Binder mutations at the interface with toxin YafO

The target is toxin YafO from Enterobacterales: MEKWKNGGPLPPEFGSEGQWEDNRKLCDSFVYKIHIHLPDDPPWPPRLAVASRKSDNYLVYARHWLDPNKYQLISIMSPEAHALARTSYLAELERRAEEFQNT

The starting minibinder is: MRFSELSPRDRAIIRFLFRINKIMQGGSPDFEVVDFADNHYASRAPSGRILGVVPIEDGQYFADFDYLNR

Computed backbone of the complex, before any changes:
């Protein structure tokens, strides 16, 4: 079982983790998104690797630029996270992430 | 709207956010969700302290875990 950032077991709802690599502001604010499984979503196949588990719900968090043990949850994007990411929602995520980075 | 009046999905998402925050902070998973204000829901530790607040804005789930410091 893979470990999560504080050394604990990976939550069973977690799937693939990534960044919006084409969005420099979010990357520069150390923003990450994790695909998550929520109730009423189709289950992932049991043998599918965690890194291949995709969904249309994201957990969004930021890591602090100066303190690698400091994290801030920002949002859950659900339902239709992919569509939501094509709106001004990402600008609000960036604003919140920048606020966190200045703490 | 009270937490108990939210859809099962909305309640699950709010509880999930609070649970993940507790995991990130290395704390006990023990909390309950209580009404904080209209469309704002808080996690409360067994001690009675408010640990964080999640507002719902037009079906959007933002985390305001430093809400009490604003």
């Amino acid at each position: 079982m893979e470990k999560w950032k504080n050394g604990g077991p990976l939550p069973p709802e977690f799937g693939s983790e990534g960044q919006w690599e084409d969005n420099r502001k979010l990357c520069d604010s150390f923003v990450y998104k994790i695909h998550i499984h929520l109730p009423d979503d189709p289950p992932w196949p049991p043998r599918l690797a965690v890194a291949s588990r995709k969904s249309d719900n994201y957990l969004v968090y930021a890591r602090h630029w100066l303190d690698p043990n400091k994290y801030q949850l920002i949002s859950i994007m659900s339902p239709e996270a992919h569509a939501l990411a094509r709106t001004s929602y990402l600008a609000e995520l960036e604003r919140r992430a920048e606020e966190f980075q200045n703490t | 709207m009270r937490f108990s009046e939210l859809s099962p999905r909305d309640r699950a998402i709010i509880r999930f956010l609070f649970r993940i925050n507790k995991i990130m902070q290395g704390g006990s998973p023990d909390f309950e969700v209580v009404d904080f204000a209209d469309n704002h829901y808080a996690s409360r530790a067994p001690s009675g302290r408010i640990l964080g607040v999640v507002p719902i804005e037009d079906g959007q789930y933002f985390a305001d875990f430093d809400y009490l410091n604003r």

All structures and binding effects here are computed, and experiments would be needed to confirm them.

Step 1. F16L and L17M, in the binder's first helix, together rank better than the starting design. Phe16 lies against the target's Glu13, Phe14, Ile36 and Ile76, of which the smaller Leu16 keeps Glu13 and Ile76. Leu17 meets only target Ile76, whereas Met17 also reaches Leu73 and Ser75. Nearby, binder Ile20 trades target Leu73 for Leu59. The helix may fit this largely hydrophobic surface more comfortably, though the step does not separate the mutations. The double mutant becomes the incumbent.

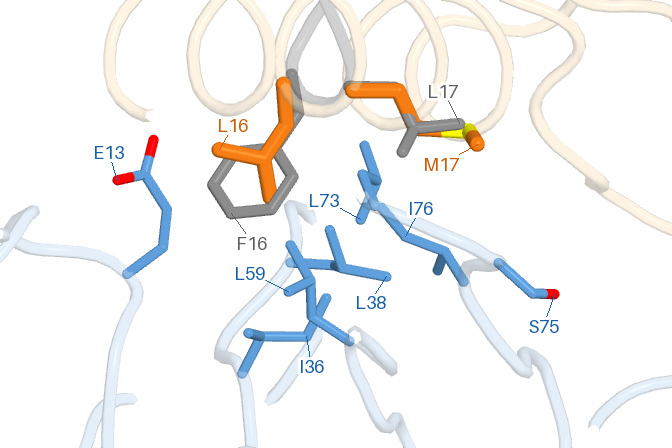
F16L and L17M, with old side chains in gray, new ones in orange and target residues, including Glu13, Leu73 and Ile76, in blue. The close-ups each come from a single predicted structure, whose polar contacts are dashed; the discussion ignores those that don't recur across predictions.

Step 2. With R19L, in the same helix, predicted affinity is lower. Arg19 forms a salt bridge with target Glu13, while leucine finds no lasting partner, and binder Ile20 loses target Pro11. An uncharged, greasy side chain is probably a poor neighbor for this acidic part of the target. The incumbent keeps Arg19.

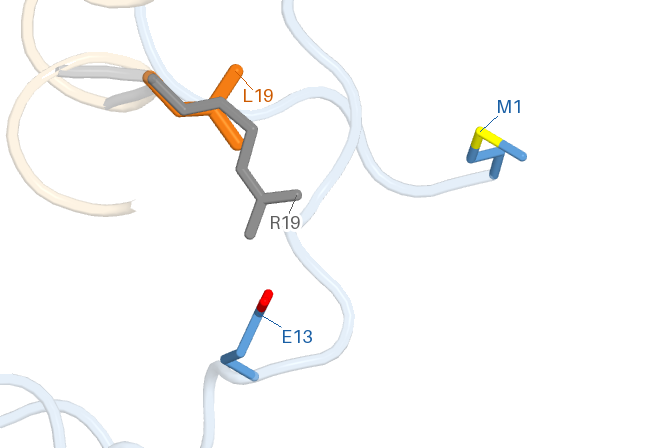
R19L beside target Met1 and Glu13.

Step 3. A63L, in the loop near the binder's C-terminus, is computed to be favorable. Both residues rest on target Leu73 and make a backbone hydrogen bond with Ile74, although alanine's backbone bond to target Arg96 is absent here. Binder Asp64 gains a salt bridge to Arg96, binder Phe65 moves from target Leu73 to Gln72, and binder Tyr61 stops packing against target Ile76. The larger aliphatic side chain plausibly covers the target strand more fully. Leu63 is carried forward.

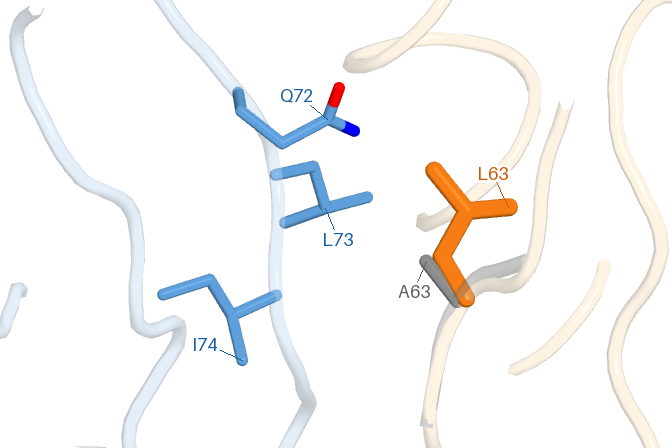
A63L with target Gln72, Leu73 and Ile74.

Step 4. The combination of L16V, I20A and L63Y ranks worse than the incumbent. On the helix, Val16 retains leucine's partners and adds target Phe14, but Ala20 holds only Phe14, giving up target Pro11 and Leu59. In the loop, Tyr63 makes the same contacts as leucine, while the neighboring Asp64 salt bridge disappears. Reduced hydrophobic packing at position 20 is a reasonable explanation, but none of the mutations is tested alone. All are set aside.

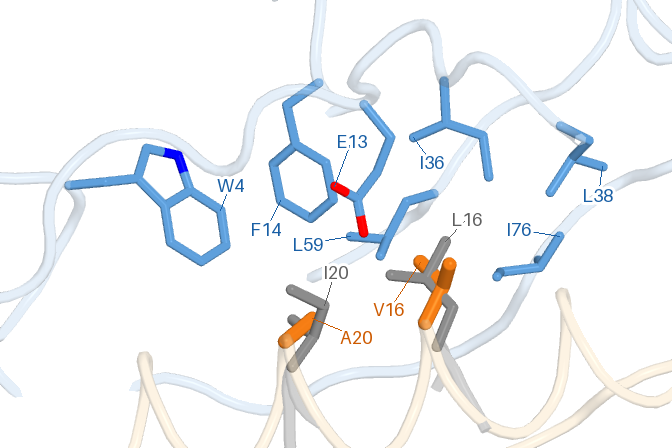
L16V and I20A among target residues including Glu13, Phe14, Leu59 and Ile76.

Step 5. K22R in the first helix and S43A in the second strand leave the ranking about level. Neither position engages the target consistently, before or after. Elsewhere, binder Met24 and Gln25 gain hydrogen bonds to target Asn6 and Tyr71, respectively, while Met24 leaves target Gln72 and binder Asp64 loses its salt bridge. These indirect shifts bring no net benefit, and the incumbent stands.

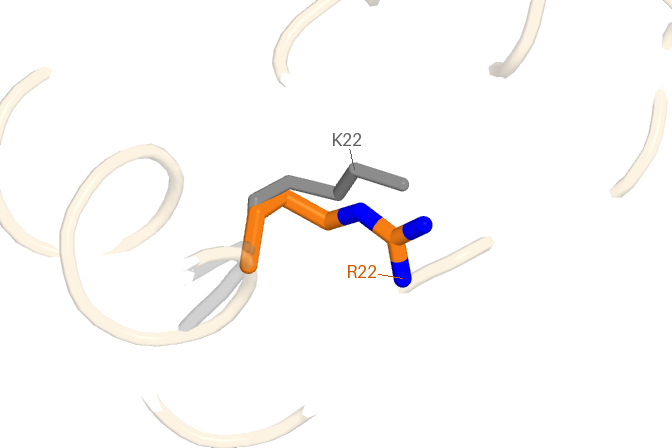
K22R, with no target residue near enough to draw.

Step 6. L63E is computed to be strongly unfavorable. Leu63 packs against target Leu73 and pairs its backbone with Ile74; glutamate maintains neither interaction. Binder Met17 also loses target Ser75, and the bridge from binder Asp64 to target Arg96 breaks. Burying a carboxylate against a hydrophobic side chain is costly, which probably pulls this part of the loop off the target strand. Leu63 stays.

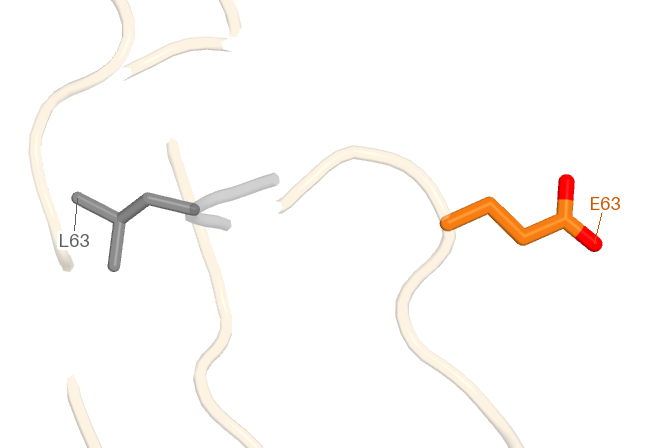
L63E, with the old binder laid onto the new pose and no target residue within drawing range.

Step 7. K22R on its own makes little difference to predicted affinity. Arginine preserves the positive charge at this helix position and, like lysine, has no stable partner on the target. This agrees with step 5, and the incumbent is unchanged.

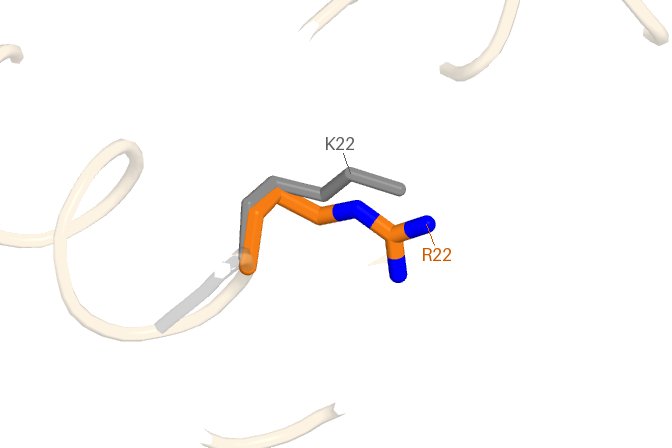
The K22R site, with no target residue close enough to appear.

Step 8. A12R, early in the binder's first helix, is inferior by the score. Ala12 sits against target Pro39, and arginine keeps that contact while adding a salt bridge to Asp40. However, binder Arg9 loses its salt bridge to target Asp41 and its hydrogen bond to Asn57, and binder Leu16 leaves target Glu13. The bulky new cation appears to disturb interactions worth more than those it adds. Ala12 is retained.

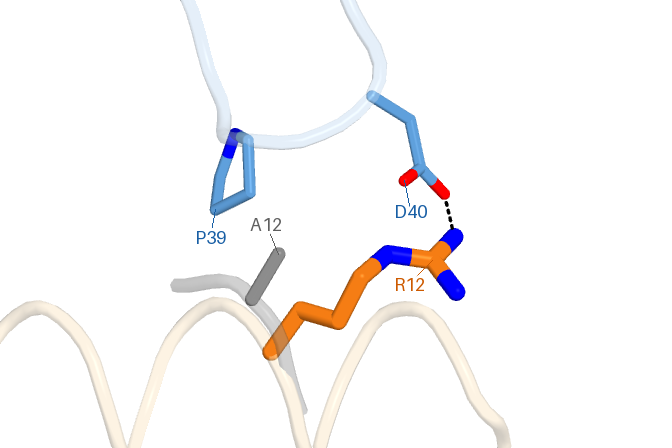
A12R next to target Pro39 and Asp40.

Step 9. M17L, which restores the starting residue at this helix position, ranks about the same as the incumbent. Leucine now reaches target Leu73, Ser75 and Ile76, just as methionine does, so either hydrophobic side chain seems adequate. This suggests that F16L supplies the gain in step 1, although the binder has since changed at position 63. Met17 remains.

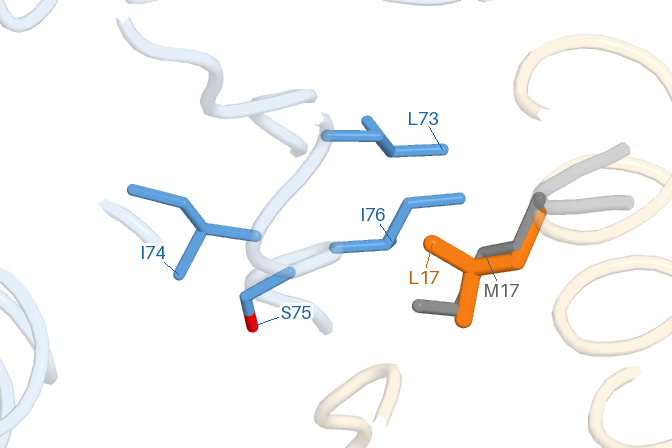
M17L along target Leu73, Ile74, Ser75 and Ile76.

Step 10. With L16E and M24D, both in the first helix, predicted affinity is far lower. In the incumbent, Leu16 touches target Glu13 and Ile76, and Met24 nestles among the target's Trp4, Tyr61, Tyr71, Gln72 and Leu73. The mutant cannot be placed reliably on the target, so its contacts are unknown. Acids would be costly to bury at these sites, and Glu16 may also repel target Glu13, but the share due to each mutation is unresolved. Neither is kept.

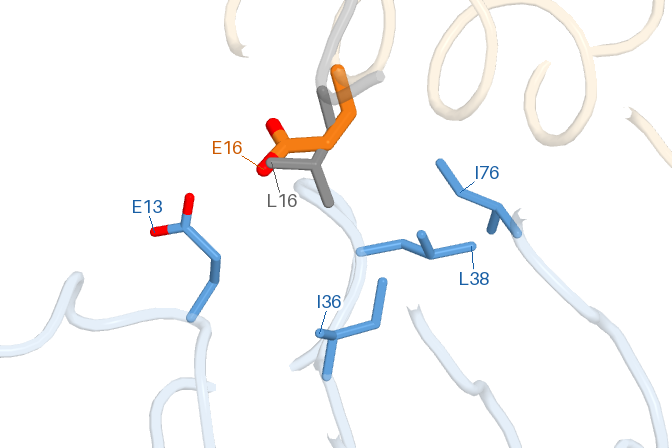
L16E with target Glu13, Ile36, Leu38 and Ile76.

Step 11. F18L and K22R in the helix, joined by F65P in the loop, are superior by the score. Positions 18 and 22 make no persistent target contact in either form. Phe65 leans on target Gln72, whereas Pro65 only grazes Arg96. Binder Gln25 gains a hydrogen bond to the backbone of target Tyr71, and the Asp64 salt bridge is lost. The contacts do not explain the gain. Since K22R alone is neutral, F18L or F65P is the likelier source, perhaps through proline stiffening the loop. All three enter the incumbent.

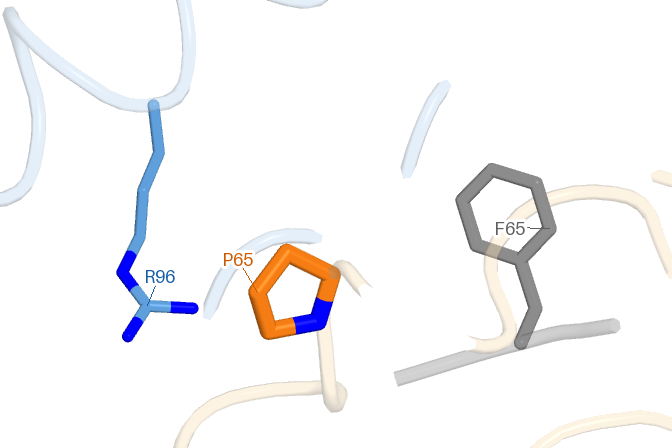
F65P near target Arg96, with the old binder superimposed on the new pose.

Step 12. The helix mutations I20F and I23L together rank worse. Ile20 contacts target Trp4, Phe14 and Leu59, and phenylalanine extends this to the target's Tyr61 and Leu73. Leu23 gives up isoleucine's packing against target Trp4 and instead makes a backbone hydrogen bond with target Met1. The ring may crowd its site despite having more neighbors, or the lost Trp4 packing may matter. Both isoleucines stay.

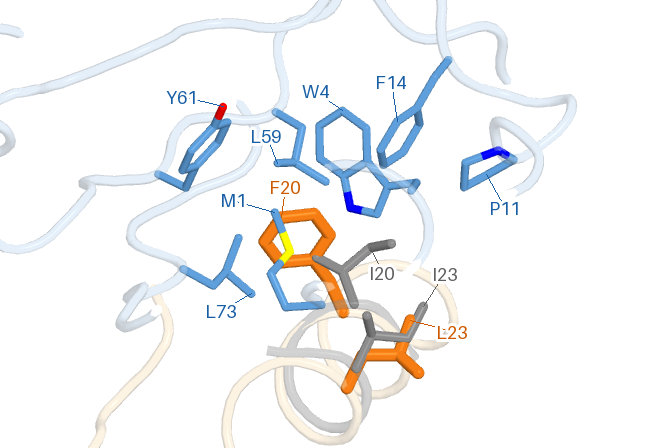
I20F and I23L with target residues including Met1, Trp4, Phe14, Leu59 and Tyr61.

Step 13. R9N, I23W and L63Q are computed to be highly unfavorable as a set. The binder shifts on the target. On the helix, Asn9 bonds to the backbone of target Asp40 but lacks arginine's links to Asp41, Asn57 and Ser78, while Trp23 keeps target Trp4 and adds Lys5. In the loop, Gln63 merely brushes target Ile76 and Ser78, losing Leu73 and the backbone bonds that Leu63 makes to Ile74 and, in this incumbent, Arg96. Weakening separate anchors at once probably explains the drop, though their contributions cannot be separated. The incumbent holds.

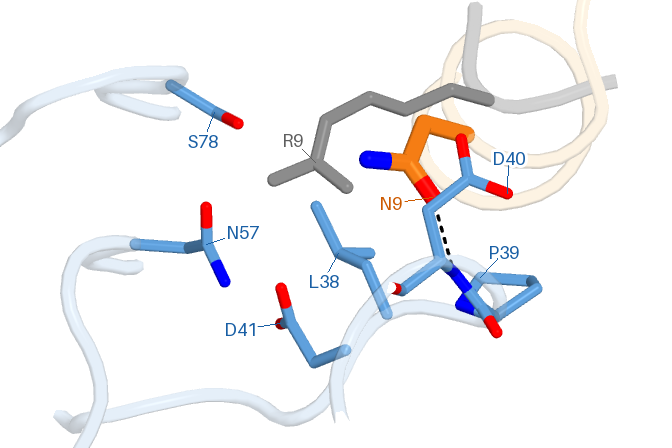
R9N among target residues including Leu38, Asp40, Asp41, Asn57 and Ser78.

Step 14. With I23Y, M24F and D66S, predicted affinity is essentially unchanged. Late in the helix, Tyr23 preserves the contact with target Trp4, adds Lys5 and hydrogen-bonds to the backbone of both. Phe24 has the same largely aromatic surroundings as methionine, and loop position 66 stays unengaged. The added hydrogen bonds may only repay the cost of displacing water. These mutations are not adopted.

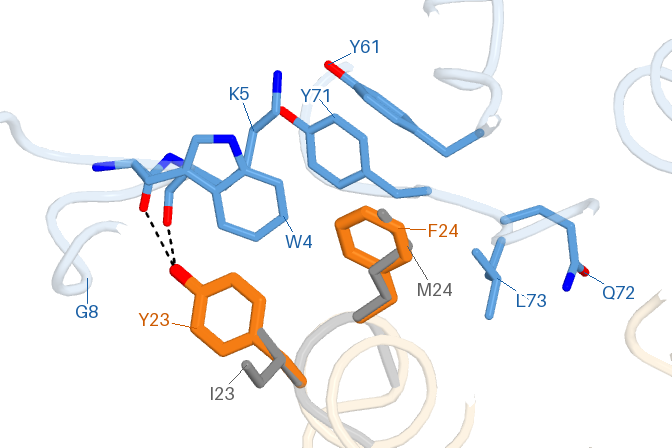
M24F and I23Y with target residues including Trp4, Lys5, Tyr61, Tyr71 and Leu73.

Step 15. A12Y and R19K in the helix, with F62V in the loop, rank worse than the incumbent. Phe62 spans the target's Ile74 and Ser75 on a strand and Tyr89, Glu92 and Arg96 on a helix; valine reaches only Arg96. Tyr12 adds target Leu38 to Pro39, while binder Arg9 loses Leu38 and switches its salt bridge from target Asp41 to Asp40. Lys19 lacks the bridge to target Glu13. Both the missing ring and the displaced Arg9 are plausible causes, and the variant is dropped.

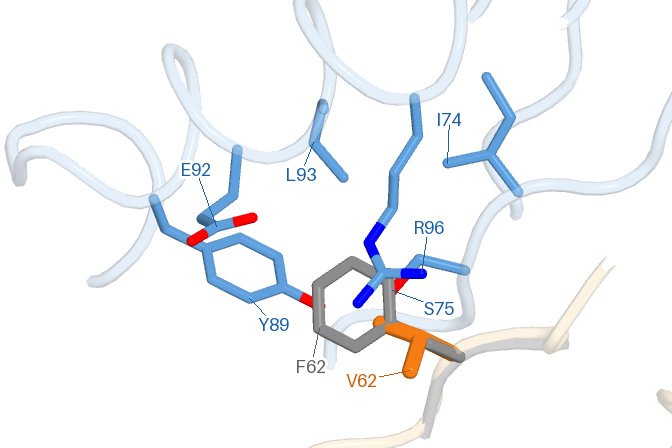
F62V with target Ile74, Ser75, Tyr89, Glu92, Leu93 and Arg96.

Step 16. R19K alone is computed to be roughly neutral. The salt bridge from this helix position to target Glu13 disappears, and lysine makes no regular contact in its place. Since leucine also loses the bridge but ranks worse, positive charge or polarity seems to matter more than the specific pairing. The result also points toward A12Y or F62V as the problem in step 15. Arg19 stays.

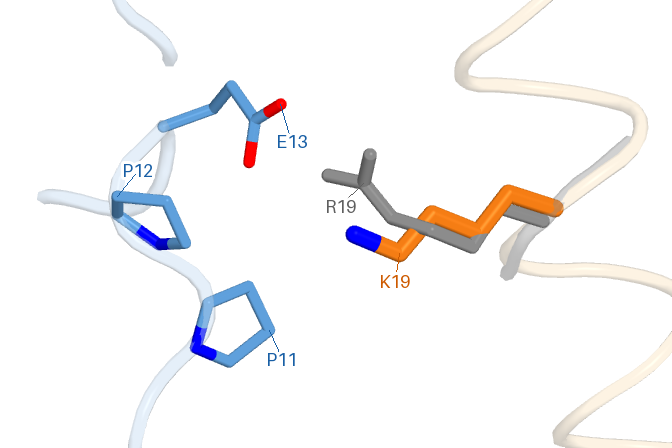
R19K beside target Pro11, Pro12 and Glu13.

Step 17. M24F with D66S ranks on a par with the incumbent. On the helix, Phe24 keeps methionine's contacts with target Trp4, Tyr61, Tyr71, Gln72 and Leu73 and adds Lys5. In the loop, neither Asp66 nor Ser66 holds on to the target. As in step 14, the site around position 24 appears to accept a ring as readily as a flexible hydrophobic chain. The incumbent is retained.

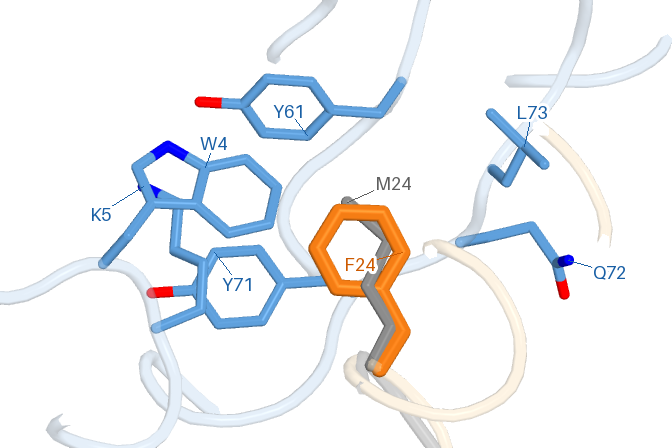
M24F among target Trp4, Lys5, Tyr61, Tyr71, Gln72 and Leu73.

The best design is the incumbent from step 11, which carries F16L, L17M, F18L, K22R, A63L and F65P. It ranks far better than the start, and its interface is predicted with confidence.

Its sequence is: MRFSELSPRDRAIIRLMLRINRIMQGGSPDFEVVDFADNHYASRAPSGRILGVVPIEDGQYFLDPDYLNR

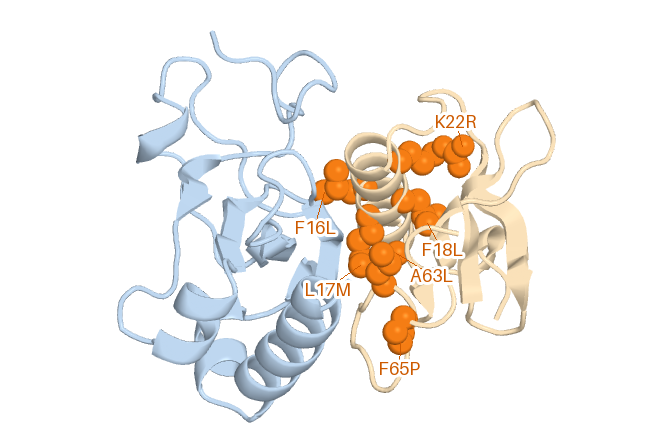
The whole final complex, with the target in pale blue, the binder in pale orange and side chains that differ from the start as orange spheres.

Against YafO, the predictions favor a helix with a hydrophobic face laid over the target's Trp4, Phe14, Leu59, Leu73 and Ile76. Binder positions 13, 16, 17, 20, 23 and 24 form that face, and medium-sized aliphatic residues serve well: isoleucine at 13, 20 and 23, leucine at 16, and methionine or leucine at 17. Position 24 accepts methionine or phenylalanine, and tyrosine at 23 is tolerated alongside the latter. At the polar margins, the better-ranked designs keep Arg9 directed at target Asp41, Asn57 and Ser78, a small residue at 12, and arginine or lysine at 19.

The predictions also favor a binder loop whose backbone pairs with target Ile74 and Ile76, with binder Phe62 reaching the target helix and binder Leu63 covering target Leu73. The clearest thing to avoid is an acid at 63, and arginine at 12 and leucine at 19 are each unfavorable alone. Evidence from combined mutations also argues against acids at 16 and 24, glutamine at 63, alanine or phenylalanine at 20, and shorter replacements for Arg9 or Phe62. Extra contacts do not by themselves raise predicted affinity, particularly when they displace existing ones.